Substitutions in a Minibinder for the Mut7-C RNAse Domain-Containing Protein of Flavobacteriaceae

Target, the Mut7-C RNAse domain-containing protein: MASATLNRRLRKFSESLFSKYKRSNKLPSTIIGVEHHEIQAVDHSGKYPKDLCTKLETELLKIAPLGEKGIDNYVGCCCEVRASNQLILLRLSIPISDLKFTRAIRPRTGQTIKRCQNCKQVFG
Starting minibinder: SEEEEDLAGRLVIPKNERRKVRRAYERALREPGSVSPADFADLKRAHDILLALAAETGEEDDQ

The two are predicted to dock like this:
Amino acid sequence: MASATLNRRLRKFSESLFSKYKRSNKLPSTIIGVEHHEIQAVDHSGKYPKDLCTKLETELLKIAPLGEKGIDNYVGCCCEVRASNQLILLRLSIPISDLKFTRAIRPRTGQTIKRCQNCKQVFG
Amino acid sequence: SEEEEDLAGRLVIPKNERRKVRRAYERALREPGSVSPADFADLKRAHDILLALAAETGEEDDQ
Repeated sequence: MASATLNRRLRKFSESLFSKYKRSNKLPSTIIGVEHHEIQAVDHSGKYPKDLCTKLETELLKIAPLGEKGIDNYVGCCCEVRASNQLILLRLSIPISDLKFTRAIRPRTGQTIKRCQNCKQVFG
Repeated sequence: SEEEEDLAGRLVIPKNERRKVRRAYERALREPGSVSPADFADLKRAHDILLALAAETGEEDDQ
């Protein structure tokens, strides 16, 4: 279960995104936080990372090429991938199964968003 | 692709963990066979993230 500190960080991230983009169509649809012990990251849905770590790339390529349609979304573009990539790069030894996620939420409303099938395959 | 500069608000890594990444990357540069090519690529990416974080915060490595 994700820490209270990580959830507060995600809330602040949501507020900063809304302040910056408000009614713009640039406002990301989904955000999430991830942690492993003392290391934390938050991120939003968007383009797949150009600096994708090998561990995640290996799992994602089992679905389809990066940026192409996978099971029900574009491979590598979900907030789970983007956030966990930053965390794993900072501590390469982390097994994917040891990552602890917040709920994925919409920045505008805080509404919880279901994990897509691509990310269910990678993260459970 | 406009402004993605708020790394300090999005990423938490203590100074001692940042130093471990830097030292691991520097060691890999000195001893090219000490890590696999995949691990080296990941270390370089990690180091680039820390450089971007330092640039955003104005923090210097060697104090």
Nothing here was measured in the laboratory: the structures and the binding outcomes are all computational predictions.

1. Q: In the starting design, binder Asp39 on helix 3 only grazes the target's Leu92. What happens with Asp39→Glu, which keeps the negative charge on a longer side chain?

A: This candidate scores below the starting design, which stays the best design so far. Glu39 has no lasting contact with the target. Elsewhere, binder Glu5 gains contacts with target Phe13, Leu17 and His44, while binder Leu11 and Val12 lose theirs with target Ala41 and Gln40. Those shifts don't clearly explain the drop.

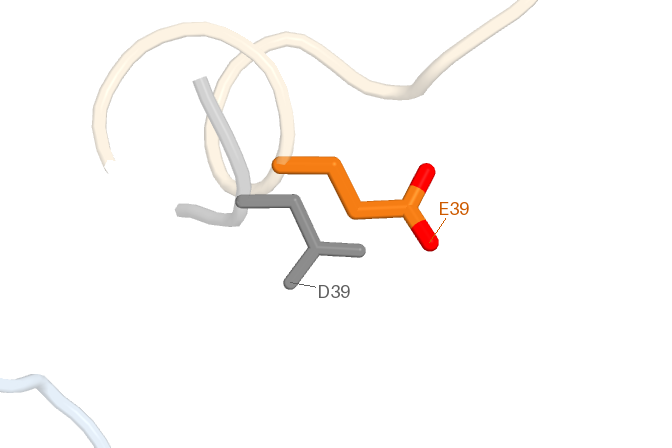
Close-up of Asp39→Glu, with the old side chain gray and the new one orange; no target residue (blue) is close enough to be drawn. Only one of the repeated predictions is pictured each time, with dashes for its possible hydrogen bonds; the text goes by what most predictions agree on, which may be fewer bonds.

2. Q: The next candidate joins Glu3→Met + Asp42→Thr. Binder Glu3, on helix 1, hydrogen-bonds through its backbone to target Lys20. Binder Asp42, on helix 3, sits against target Cys53, Leu89 and Leu92 and hydrogen-bonds to both the side chain and the backbone of target Thr54. Does the pair help?

A: No, it is expected to be a much weaker binder. The model settles on no dependable placement, so the new contacts can't be read. Thr42 is still polar but has no charge, which may weaken the hold on target Thr54. The two substitutions can't be separated, and neither is kept.

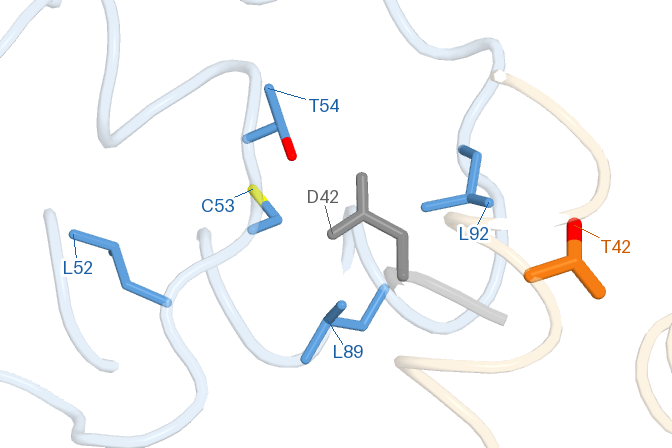
Close-up of Asp42→Thr, laid onto the earlier design's pose, with target Leu52, Cys53, Thr54, Leu89 and Leu92.

3. Q: What if position 42 becomes aromatic, in Leu11→Asn + Asp42→Tyr? Binder Leu11, in the loop after helix 1, rests on target Ala41 and Leu90; Asp42 has the contacts just described.

A: Computed binding goes down sharply, again without a trustworthy pose. Asn11 puts a polar group where a greasy one met nonpolar neighbors, and Tyr42 trades a small acid for a bulky ring. Either could plausibly hurt, but the pair doesn't show which does. The starting design remains the one to beat.

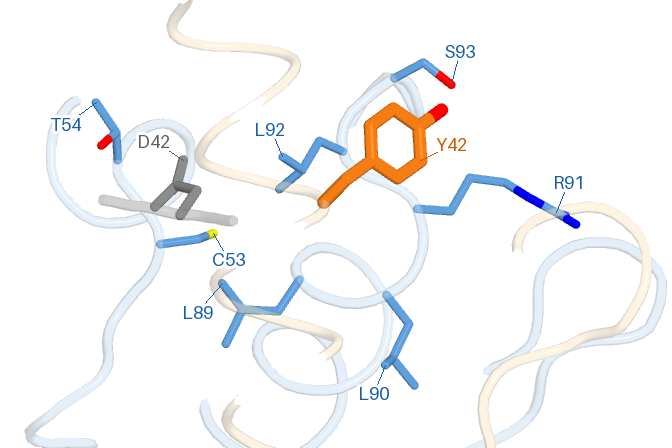
Close-up of Asp42→Tyr, laid onto the earlier design's pose, with target Cys53, Thr54, Leu89, Leu90, Arg91, Leu92 and Ser93.

4. Q: Leu11→Phe + Ala38→Glu keeps position 11 nonpolar but makes it larger. It also puts a charged side chain at binder position 38, where a small Ala on helix 3 meets target Thr54. How does this candidate fare?

A: By the model, it is far less likely to bind than the best design so far, and is set aside. No reliable contacts can be listed. Both new side chains are bulkier than the old ones, so crowding is a possible cause, though the blame can't be assigned to either.

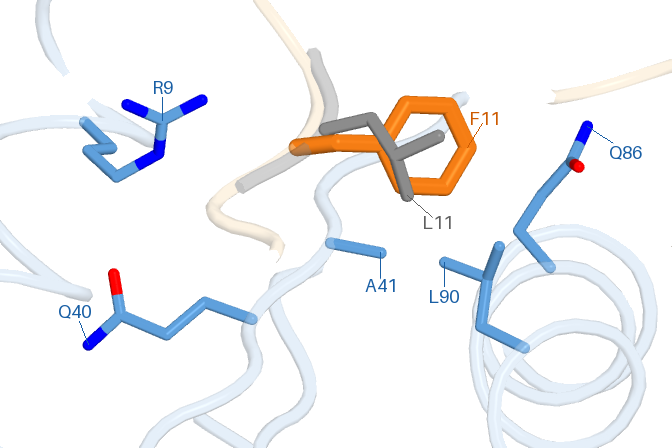
Close-up of Leu11→Phe with target Arg9, Gln40, Ala41, Gln86 and Leu90.

5. Q: Binder Arg10 and Val12 both pair backbone to backbone with the target, at Val42 and Gln40. Arg10 also lies on target Phe13 and Val42, with the like charge of target Arg82 nearby, and Val12 touches target Arg9 and Gln40. What does Arg10→Phe + Val12→Ala do?

A: The candidate scores far below the best design so far, and its pose is not dependable. Ala12 offers less nonpolar surface than Val, and Phe10 gives up a positive charge; one or both may matter. The starting design still leads.

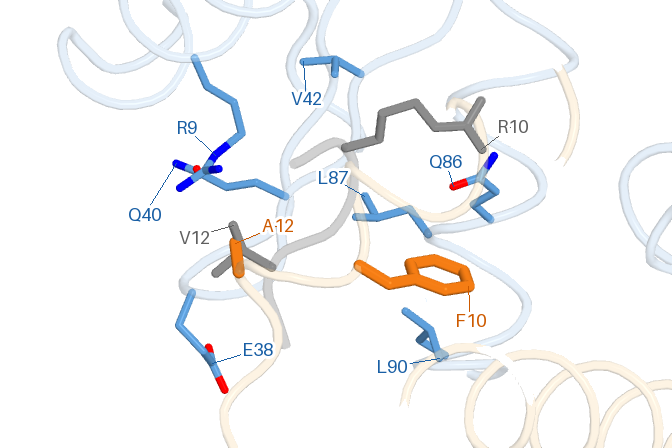
Close-up of Arg10→Phe + Val12→Ala, laid onto the earlier design's pose, with target Arg9, Glu38, Gln40, Val42, Gln86, Leu87 and Leu90.

6. Q: Next comes Glu2→Lys + Leu43→Ile. Binder Glu2, near the start of helix 1, has no steady contact, while Leu43 on helix 3 rests on target Leu92. Does reversing one charge and reshaping one nonpolar side chain pay off?

A: It is expected to be a weaker binder, by a plain margin, and is not adopted. Lys2 comes only lightly near target Lys20 and Tyr21, and Ile43 loses Leu92. Binder Val12, Asp42 and Leu50 also drop contacts, though Ile49 gains target Leu90. Lost nonpolar contact is a likely factor, as is the like charge of Lys2 and target Lys20.

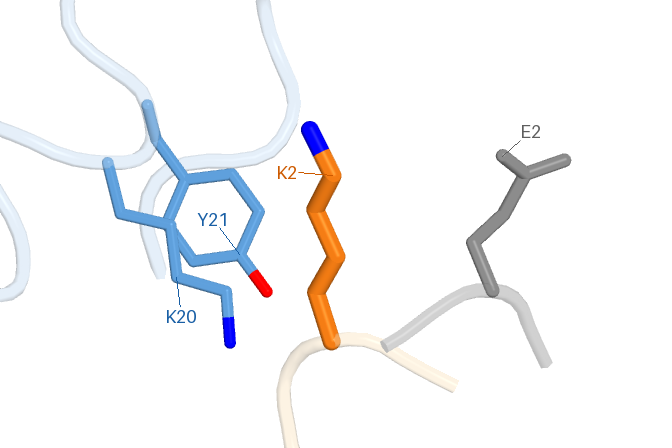
Close-up of Glu2→Lys, the old binder laid onto the new pose, with target Lys20 and Tyr21.

7. Q: Gly9→Glu + Ile13→Val changes both sides of the first loop. Binder Gly9, at the end of helix 1, has no side chain and only skims target Arg9 and Val42; binder Ile13 packs against target Leu90. What is the result?

A: Computed binding goes up, and this candidate becomes the best design so far. Glu9 hydrogen-bonds to target Ser16, and Val13 now meets target Ile39. Binder Arg10 also reaches target Gln86, while Leu11, Val12 and Asp42 each lose a contact. A polar side chain where there was none probably helps, but the shares of the two substitutions are unknown.

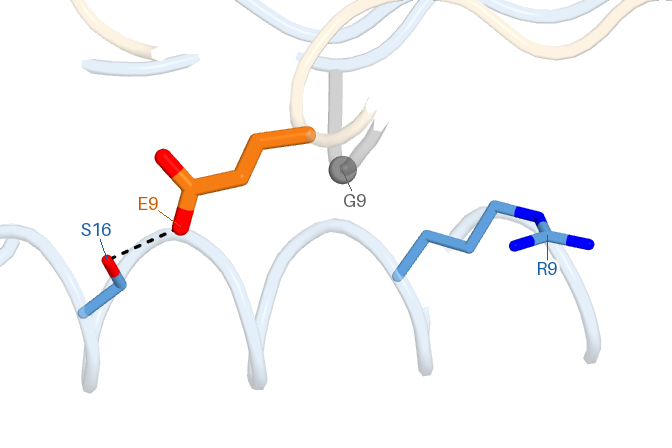
Close-up of Gly9→Glu with target Arg9 and Ser16.

8. Q: With Glu9 and Val13 in place, Glu2→Asp + Ile49→Val shortens two side chains. Binder Glu2 brushes target Lys20, and Ile49, on helix 3, packs on target Leu89 and Leu90. Is there room to trim?

A: Apparently not: the model rates this candidate less likely to bind, and the best design so far is unchanged. Asp2 touches nothing steadily, and Val49 barely reaches Leu90. The smaller nonpolar surface at 49 is a reasonable suspect, though position 2 changed too.

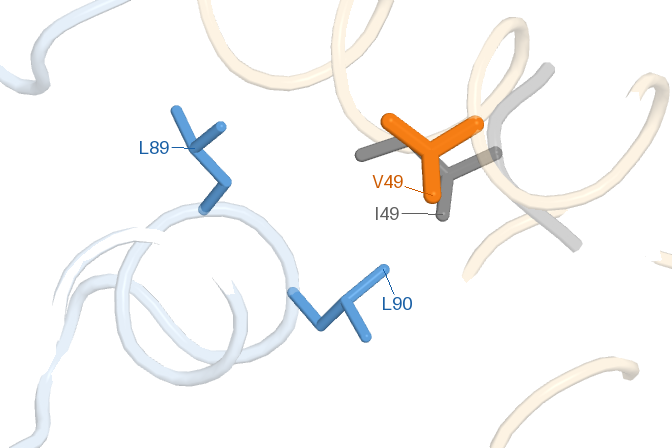
Close-up of Ile49→Val with target Leu89 and Leu90.

9. Q: Binder Asp48, on helix 3, has no steady target contact. What does Asp48→Arg, a full reversal of charge, do on its own?

A: It scores above the previous best and takes its place. Arg48 forms a salt bridge with target Asp51. Since this is the only substitution, the gain belongs to it, and the attraction of opposite charges is the likely reason. Binder Val13 and Val21 also now pack on target Leu90.

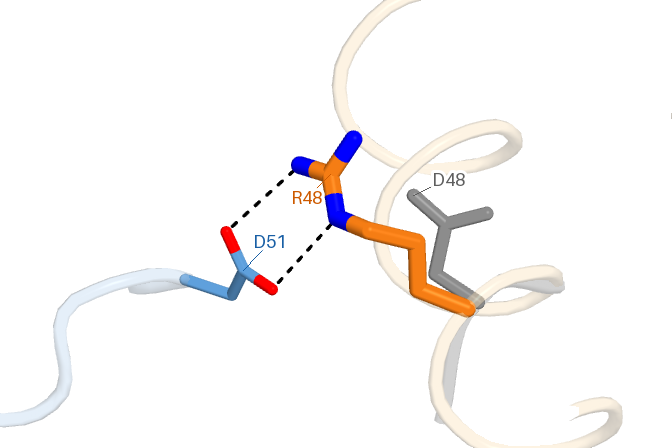
Close-up of Asp48→Arg, the old binder laid onto the new pose, with target Asp51.

10. Q: Binder Arg10 now has a salt bridge with target Asp43 and a hydrogen bond to target Gln86, besides packing on Phe13 and Val42 and pairing with Val42's backbone. Binder Glu3 packs on target Lys20. Can Glu3→Asp + Arg10→Met do without these?

A: The prediction hardly moves, so the best design so far stays. Met10 keeps Phe13, Val42 and the backbone pairing, and lies against Asp43 without the salt bridge; Asp3 only skims target Lys20 and His44. A long nonpolar side chain seems able to stand in for much of what Arg did here.

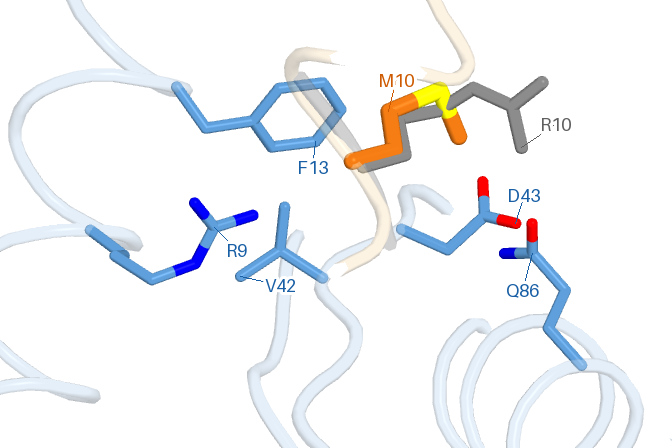
Close-up of Arg10→Met with target Arg9, Phe13, Val42, Asp43 and Gln86.

11. Q: Glu17→Arg + Leu51→Val reverses another charge. Binder Glu17, on helix 2, packs on target Ile39 and has a salt bridge with target Arg91; Leu51, on helix 3, has no steady contact. Is the salt bridge worth more than what replaces it?

A: Computed binding goes up, and both substitutions are carried forward in a new best design. Arg17 forms a salt bridge with target Glu38, hydrogen-bonds to the backbone of target Leu90 and still packs on Ile39, despite the like charge of Arg91 nearby. These added polar contacts probably outweigh the lost one. Val51 touches nothing, though its share isn't isolated.

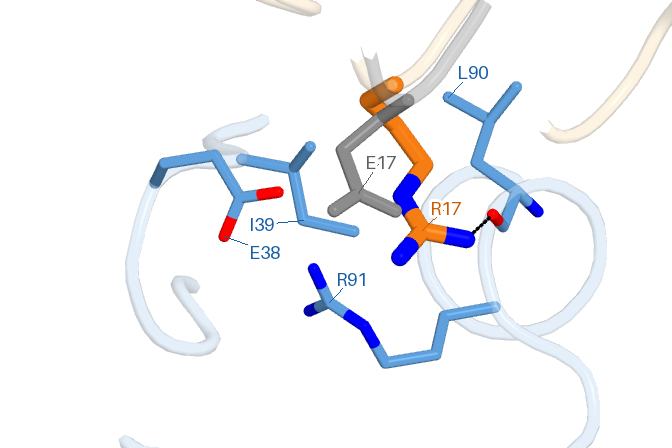
Close-up of Glu17→Arg with target Glu38, Ile39, Leu90 and Arg91.

12. Q: Do residues away from the target matter? Leu53→Phe + Glu56→Ala alters two helix 3 positions with no steady target contact.

A: This candidate comes out level with the best design so far, which is kept. Neither new side chain reaches the target, which fits the flat result.

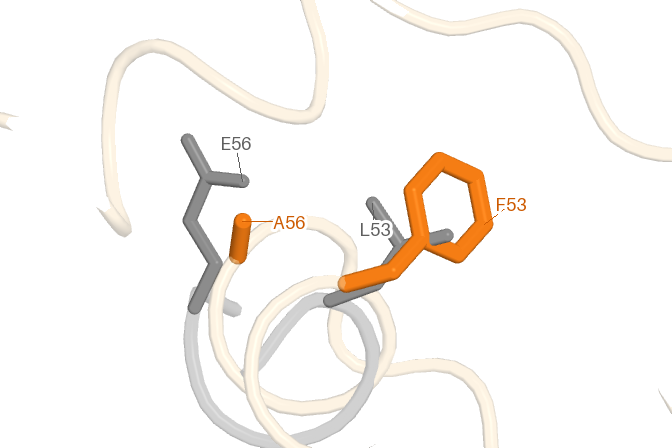
Close-up of Leu53→Phe + Glu56→Ala; no target residue is close enough to be drawn.

13. Q: And Glu26→Arg + Leu53→Phe, where binder Glu26 on helix 2 is equally remote?

A: Again there is essentially no change, and nothing is adopted. Reversing a charge out here makes no target contact, unlike the reversals at 17 and 48.

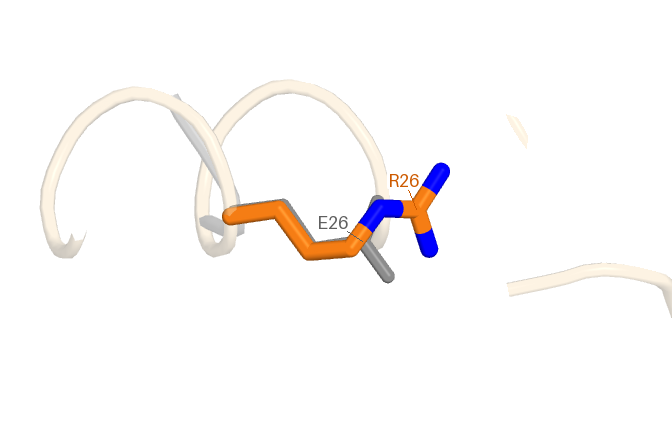
Close-up of Glu26→Arg; no target residue is close enough to be drawn.

14. Q: Arg10→Val + Val21→Leu returns to the interface. Binder Arg10 still packs on target Phe13 and Val42, pairs with Val42's backbone and bridges to Asp43; Val21, on helix 2, packs on target Leu90. Will shorter at 10 and longer at 21 work?

A: It is expected to be a far weaker binder, and the best design so far holds. Val10 keeps all but the salt bridge, and Leu21 still meets Leu90, yet Val13, Arg17 and Asp42 each lose a contact. Met10 also lacked the salt bridge without a drop, so that loss alone is a poor explanation; the contacts leave the cause open.

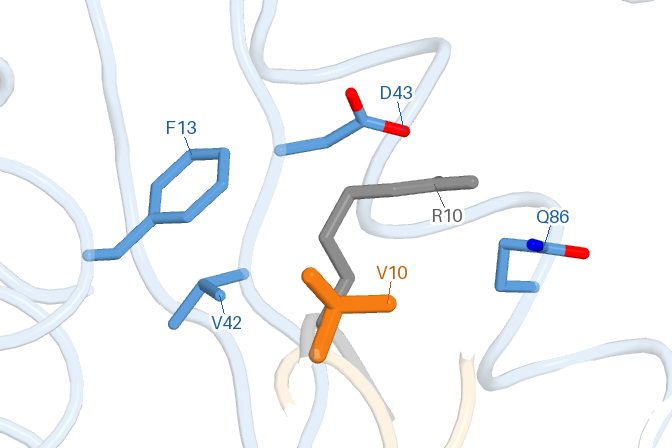
Close-up of Arg10→Val with target Phe13, Val42, Asp43 and Gln86.

15. Q: What does Lys20→Leu do, at a helix 2 position of the binder with no steady target contact?

A: Its score is about equal to that of the best design so far, so it isn't taken up. Leu20 touches no target residue either. Binder Val13 loses target Ile39, with no visible cost.

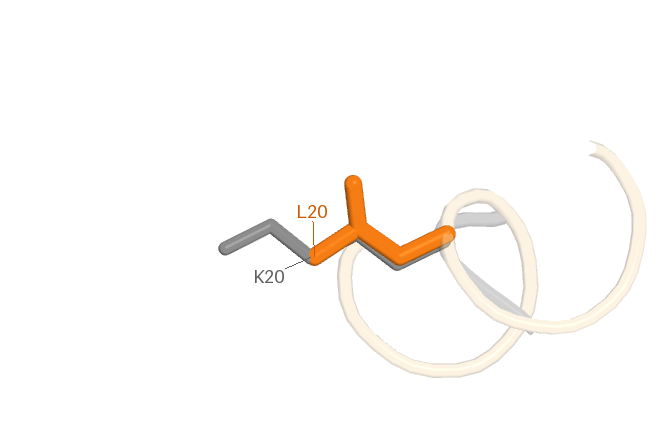
Close-up of Lys20→Leu; no target residue is close enough to be drawn.

16. Q: Finally, Ala8→Glu + Leu11→Ser. Binder Ala8, on helix 1, brushes target Arg9, and Leu11 packs on target Leu90. Can a small polar residue serve at position 11?

A: By the model, this candidate is much less likely to bind, and no dependable pose emerges. Ser11 loses most of Leu's nonpolar surface, a likely handicap, but Glu8 arrived with it and may share the blame.

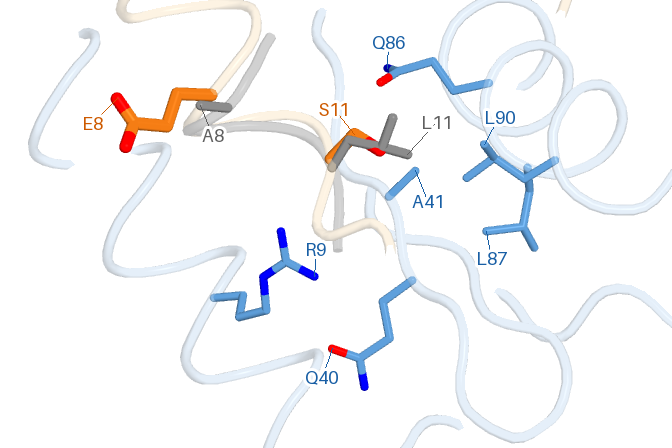
Close-up of Ala8→Glu + Leu11→Ser with target Arg9, Gln40, Ala41, Gln86, Leu87 and Leu90.

Q: Which design ends up best?

A: It is the candidate that brought in Arg17 and Val51, on top of Glu9, Val13 and Arg48. It is predicted to be a far stronger binder than the starting design.

Final design: SEEEEDLAERLVVPKNRRRKVRRAYERALREPGSVSPADFADLKRAHRILVALAAETGEEDDQ

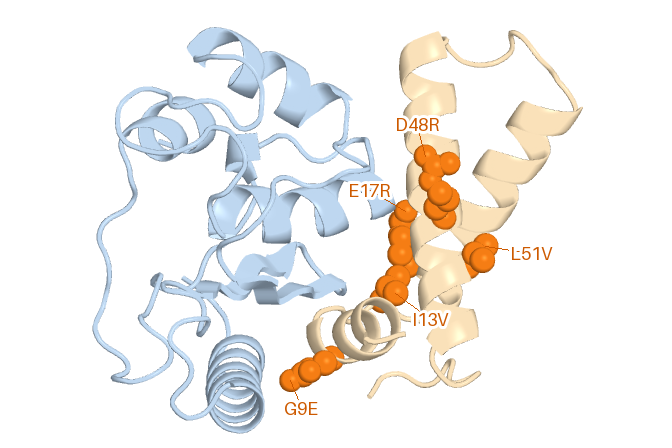
The whole final complex, with the target pale blue, the binder pale orange, and the side chains that differ from the start shown as orange spheres.

Q: What does this target want from a binder?

A: The predictions favor a nonpolar core flanked by well-placed charges. Binder Leu11, Val13, Val21, Ala46, Ile49 and Leu50 gather around target Leu89 and Leu90, and Leu43 meets Leu92. Position 11 looks best left as Leu: Asn, Phe and Ser all came with large predicted losses, though always beside a second substitution. Trimming Ile49 or reshaping Leu43 also went with losses, with the same doubt.

Charge should answer charge. Arg48 facing target Asp51 is the clearest case, because it was tested alone; Arg17 near target Glu38 and Glu9 near target Ser16 look favorable but came in pairs. Asp42, which holds target Thr54, is best kept, since Thr and Tyr both accompanied steep drops. Position 10 seems to want a long side chain, Arg or perhaps Met, while Phe and Val appeared only in much weaker candidates. Substitutions at 20, 26, 53 and 56, away from the target, changed little, so effort is better spent at the interface.